# Designing a minibinder for SpaS

A phenylalanine, with its flat, water-shunning ring, sits at the start of a helix in the surface presentation of antigens protein SpaS domain from Enterobacteriaceae. This protein is the target for an 83-residue minibinder.

Target sequence: MHIEILSEQTKSDIRNSKLVVMNPTHIAIGIYFNPEIAPAPFISLIETNQCALAVRKYANEVGIPTVRDVKLARKLYKTHTKYSFVDFEHLDEVLRLIVWLEQVENTH

Starting binder: MSERERERERERARERLIAAAEFLILEAIKKGYKIDEEQEQKIVDLLQPMLKLFSGKKVEIPREEILEIVKEVHRRVREKQKQ

All structures and effects on binding here are computed from a model of the interface, and none is measured. The starting binder has no reliable placement on the target. Each design mutates the binder and is compared with the best design so far.

## 1. What do A20->L, K52->R and F54->L do?

They are predicted to diminish binding. Position 20 lies in the binder's first helix, and 52 and 54 in its second. Neither version docks convincingly, so contacts cannot explain the difference.

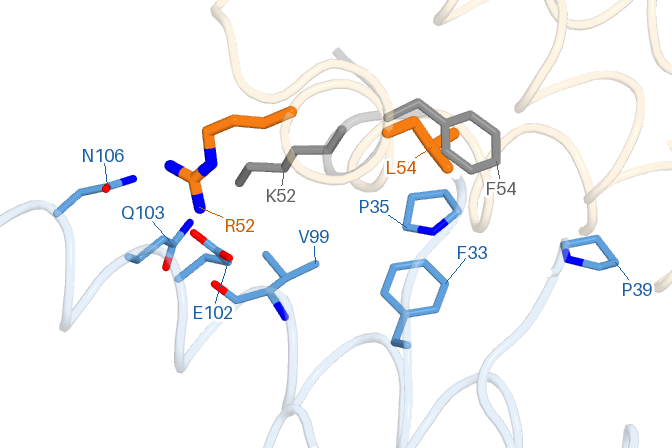
K52->R and F54->L near target F33, P35 and V99, with old side chains gray, new ones orange and target residues blue. Dashes in these pictures mark polar contacts in a single prediction; the discussion ignores those that don't recur across predictions.

## 2. How do A19->T, E27->Q and K52->I fare?

This design is predicted to bind better, and all three mutations are kept. A definite pose emerges: T19 grazes target P39, Q27 brushes target F85 through F88 and L91, and I52 makes no lasting contact. Removing a negative charge beside target D87 may matter, but no mutation is tested alone.

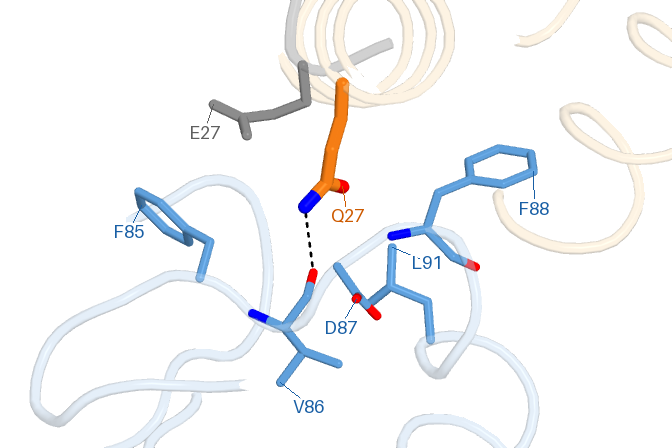
E27->Q beside target F85, V86, D87, F88 and L91.

## 3. What happens with L46->N?

It is expected to hurt. L46, in the second helix, rests against target F88, L91 and D92, and with asparagine the pose becomes uncertain. A polar amide is probably a poor partner for this largely greasy patch.

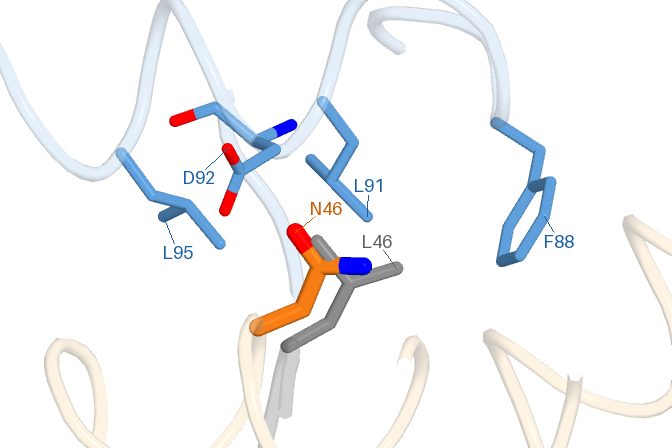
L46->N with target F88, L91, D92 and L95.

## 4. What about F23->V, Q27->I and L46->E?

The design is predicted to bind far worse and has no dependable pose. Valine shrinks a first-helix ring that lay on target P39, A40 and F85, isoleucine removes the amide at 27, and glutamate puts a negative charge near target D92. Any of these could contribute.

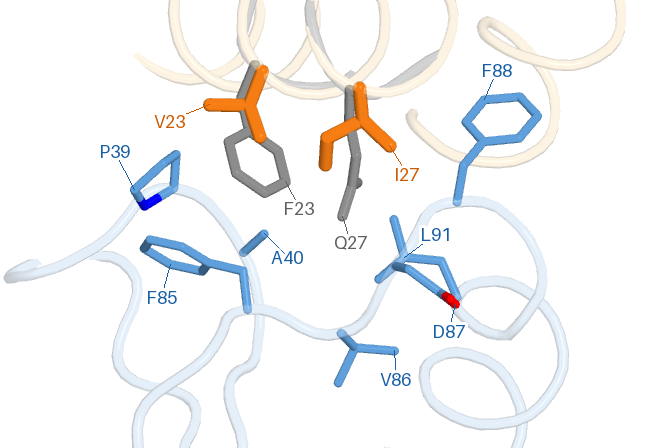
Q27->I and F23->V laid onto the earlier pose, near target P39, F85 and F88.

## 5. How does the binder take R16->Q, A28->L and L46->D?

A large loss of binding is predicted, and the placement becomes unclear. In the first helix, R16 had a salt bridge to target E36 and A28 sat against target F88. Leucine may crowd that ring, while aspartate at 46 brings charge to a nonpolar contact.

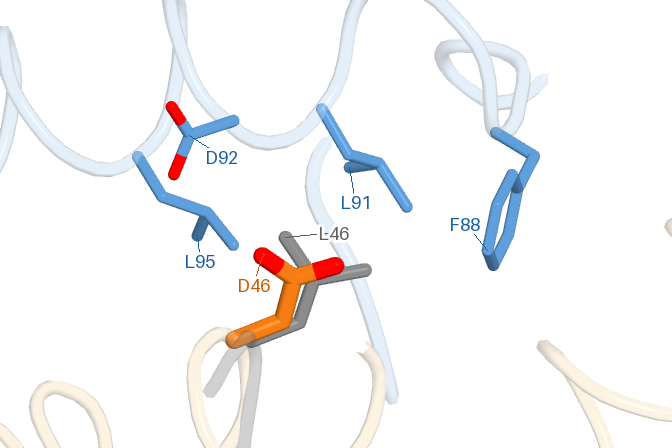
L46->D laid onto the earlier pose, with target F88, L91, D92 and L95.

## 6. What follows from Q27->E, F54->L and K57->R?

They are expected to hurt, and the binder no longer settles in one place. Glutamate restores the charge near target D87, and leucine replaces a ring that leaned on target P35. K57, in a loop, only skimmed target Q103.

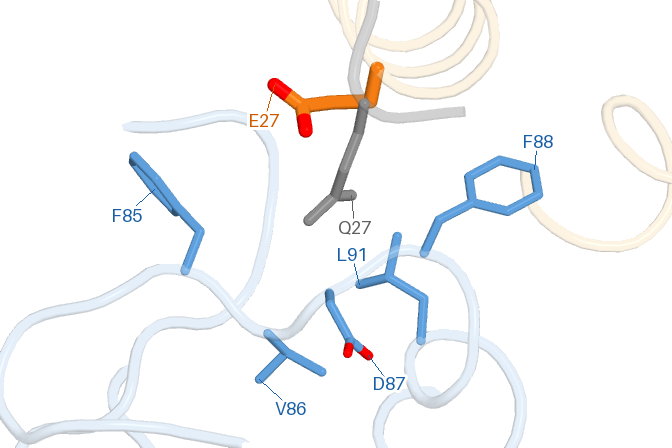
Q27->E beside target V86, D87 and F88.

## 7. What does A20->S change?

It is predicted to boost binding greatly and is carried forward. Alanine merely grazed target P39, whereas serine hydrogen-bonds to that residue's backbone. The hydroxyl adds little bulk and probably helps fix the first helix against the target's loop.

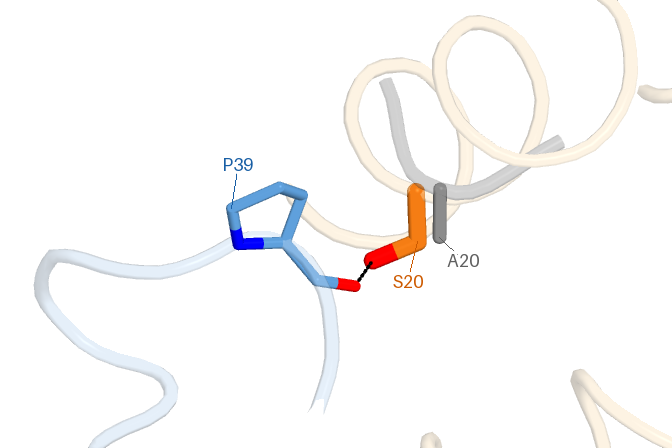
A20->S next to target P39.

## 8. Where do R12->Y, Q39->H and P49->N lead?

Predicted binding stays about the same, so they are not kept. Y12 newly brushes target E36, H39 gives up glutamine's contact with target F88, and N49 touches target V99 as well as L95. Binder R16 trades its salt bridge for hydrogen bonds to the backbone of target P35 and A38. Gains and losses may cancel.

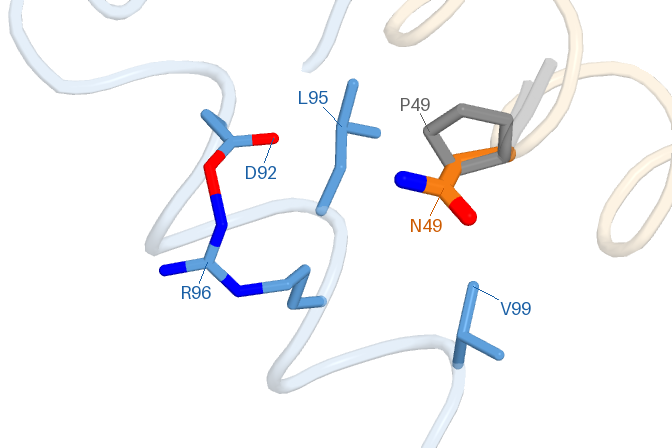
P49->N near target L95 and V99.

## 9. What comes of S20->D, I52->L and L53->M?

This design is predicted to bind much worse, with no trustworthy pose. Aspartate lacks the hydroxyl that bonded to target P39, a plausible cause. I52 only skimmed target V99, but L53 nestled among target F33, I98, V99 and E102, so that change may count too.

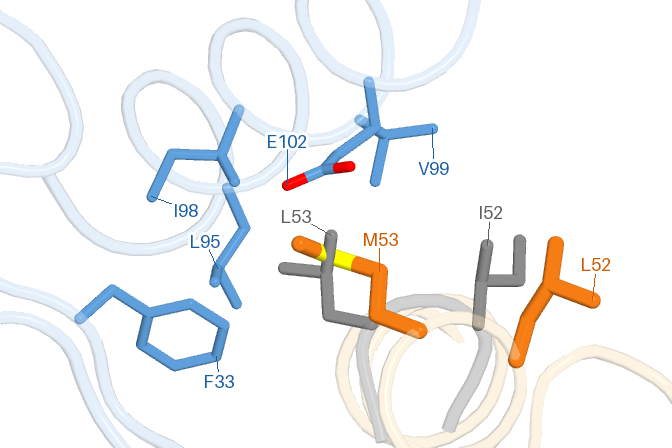
L53->M and I52->L with target F33, I98, V99 and E102.

## 10. How do A28->I, L46->F and F54->Y play out?

They are expected to hurt badly, and the docking becomes unreliable. Binder A28 and L46 both lay against target F88, and F54 against target F33 and P35. Each replacement is larger, which suggests crowding without showing where.

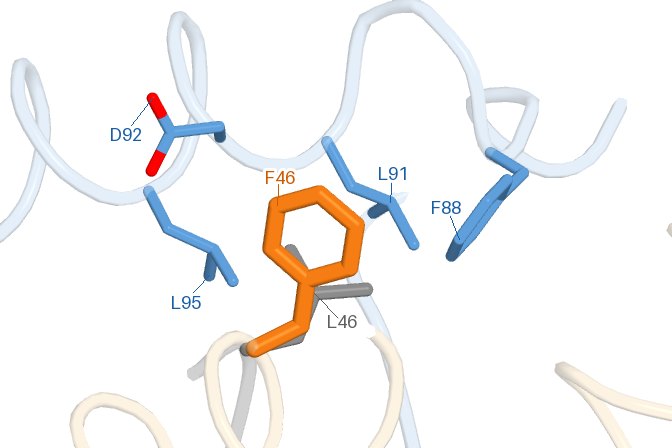
L46->F with target F88, L91, D92 and L95.

## 11. What is the effect of P49->L?

It is predicted to boost binding and is retained. Proline touched target L95, and leucine reaches target R96 too. Elsewhere, binder Q27 gains hydrogen bonds to the backbone of target V86 and F88 and packs against D87. Leucine offers more nonpolar surface and suits a helix better, which may improve the whole fit.

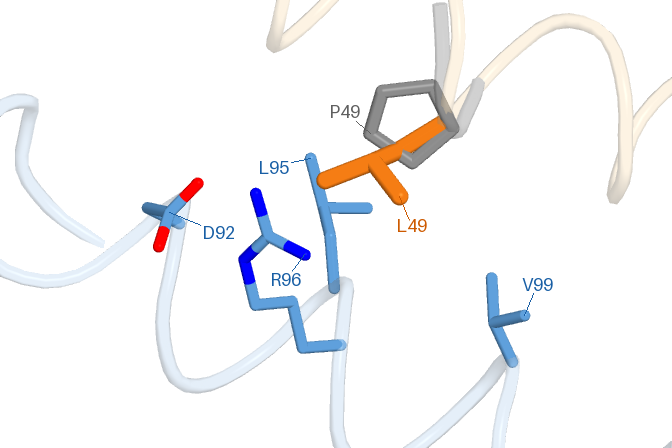
P49->L near target L95 and R96.

## 12. What about R16->K, L46->M and I52->V?

Binding is predicted to be roughly unchanged, and the best design so far stands. K16 keeps the salt bridge to target E36, M46 covers target F88, L91, D92 and L95 as leucine did, and V52 still meets target V99. Each swap preserves the side chain's character.

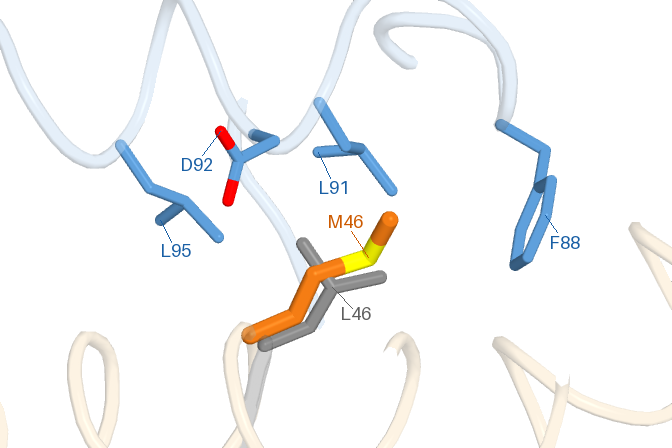
L46->M with target F88, L91, D92 and L95.

## 13. What does Y33->K do?

It is expected to make little difference and is set aside. In the loop between the binder's helices, tyrosine packed against target F88 and E89 and hydrogen-bonded to E89. Lysine still touches F88 and forms a salt bridge to E89, but binder K31 loses its own, so the charge pairing seems simply to move.

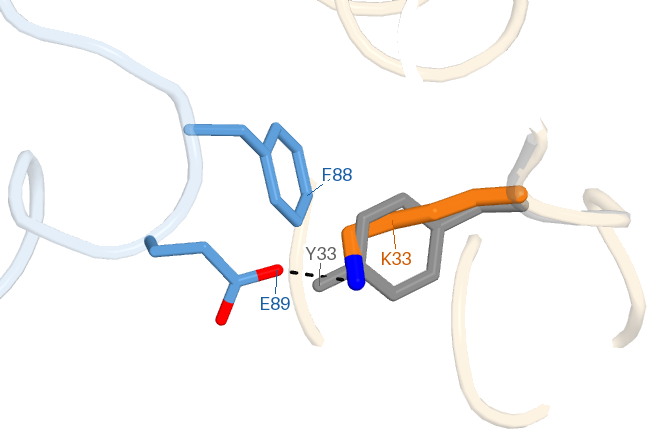
Y33->K beside target F88 and E89.

## 14. How do S20->L, K31->S and Y33->R fare?

They are predicted to diminish binding. L20 touches target P39 but cannot offer serine's hydrogen bond, and S31 drops the salt bridges to target D87 and E89. Binder Q27 also loses its backbone hydrogen bonds. R33 pairs with target E89, apparently too little to compensate.

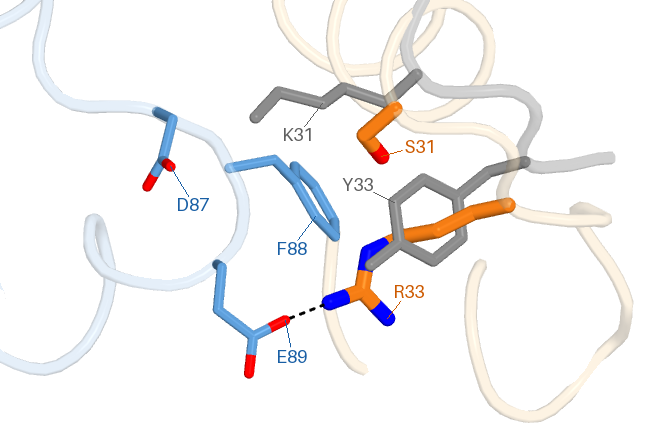
Y33->R and K31->S with target D87, F88 and E89.

## 15. What happens with T19->W, L24->T and Y33->K?

No real change in binding is predicted, and none is adopted. W19 spreads across target I37, A38 and P39, while T24 sits against target F88, which leucine only brushed. K33 again takes over target E89 from K31, and binder Q39 leaves target F88. The added contact brings no evident net benefit.

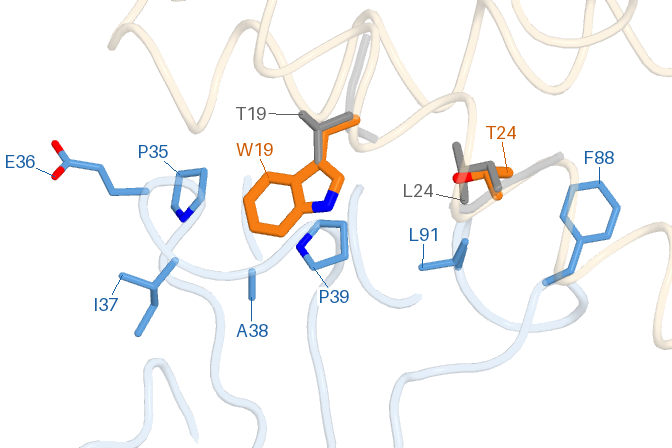
T19->W and L24->T near target I37, A38, P39 and F88.

## 16. Where do R16->M, L46->V and L53->M lead?

The design is predicted to bind far worse. M16 loses the salt bridge to target E36 and only grazes P35. The shorter V46 no longer reaches target D92 or L95, while M53 keeps leucine's partners. Binder M50 and F54 gain contacts, but Q27 loses its hydrogen bond to target V86 and its packing on D87 and F88. Poorer filling at 46 may unsettle the fit.

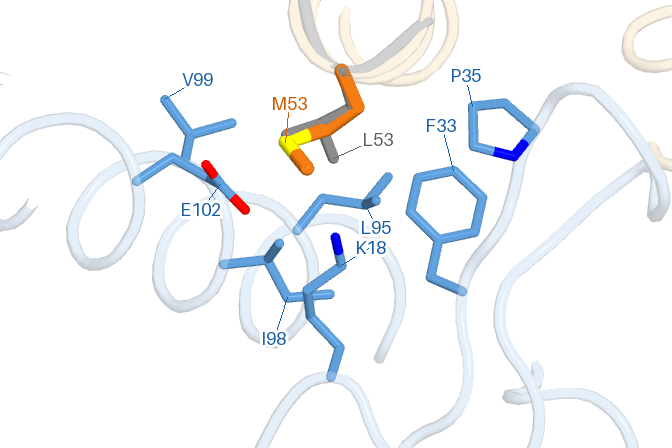
L53->M among target F33, I98, V99 and E102.

## 17. What comes of R16->I, E22->Q and M50->I?

They are expected to help, and all three are kept. I16 replaces the salt bridge with packing against target P35 and E36. Position 50 holds on to target L95 and exchanges A40 for F33, while binder F54 gains target E36. Position 22 makes no lasting contact either way. Closer nonpolar packing may be responsible, though the credit cannot be divided.

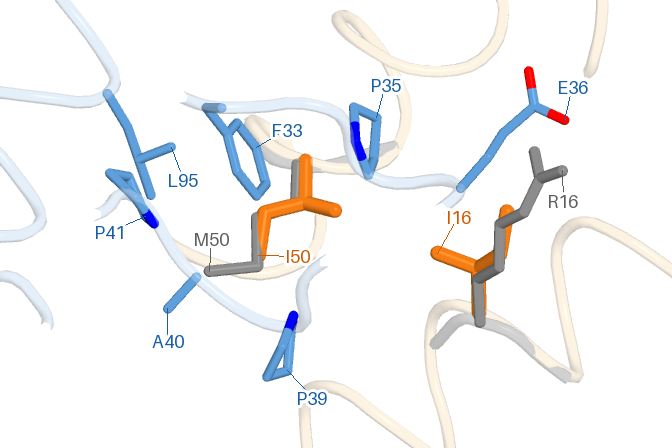
M50->I and R16->I near target F33, P35, E36 and L95.

## 18. What do F23->L, Q27->M and I50->E do?

They are predicted to diminish binding sharply. L23 keeps target P39 but loses A40 and F85. M27 packs against target D87, F88 and L91 without glutamine's hydrogen bonds, and the charged E50 loses target F33. Binder I16 and S20 also lose their contacts, suggesting that the first helix loosens.

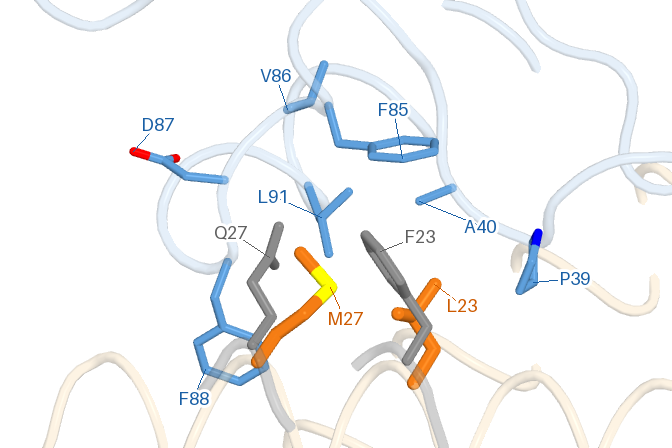
Q27->M and F23->L with target P39, A40, F85 and F88.

## What does this target want from a binder?

Design 17 is the best overall, with a confidently modelled interface and far better predicted binding than the start. It carries R16->I, A19->T, A20->S, E22->Q, E27->Q, P49->L, M50->I and K52->I.

Final binder: MSERERERERERAREILITSAQFLILQAIKKGYKIDEEQEQKIVDLLQLILILFSGKKVEIPREEILEIVKEVHRRVREKQKQ

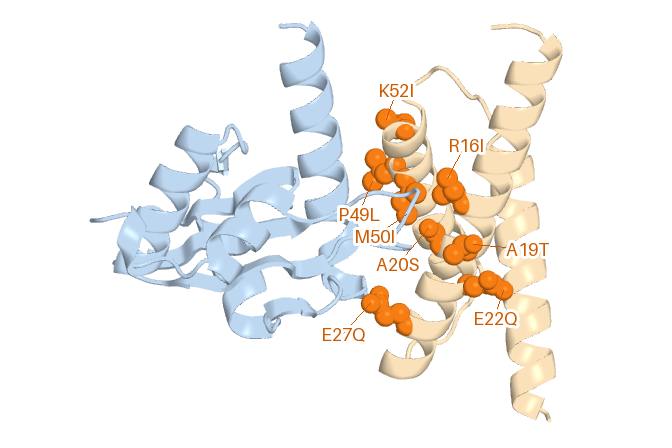
The final complex, with the target pale blue, the binder pale orange and side chains that differ from the start as orange spheres.

The predictions favor surrounding target F88, here with binder Q27, A28, Y33, Q39, I43 and L46. Position 46 suits leucine or methionine, and 28 seems best left small. Nonpolar side chains at 49, 50, 52 and 53 cover the target helix from L95 to E102, while binder I16, F23 and F54 lie against the loop spanning target P35 to A40.

The favored polar groups have specific partners: serine at 20 for the backbone of target P39, glutamine at 27 for the backbone of V86 and F88, and lysine at 31 for D87 and E89. Position 33 accepts tyrosine or lysine.

The predictions argue against polar or acidic residues at 46, acids at 20, 27 and 50, extra bulk at 28, and replacing the phenylalanines at 23 and 54. Only the asparagine at 46 is tested alone, so the other warnings are less certain.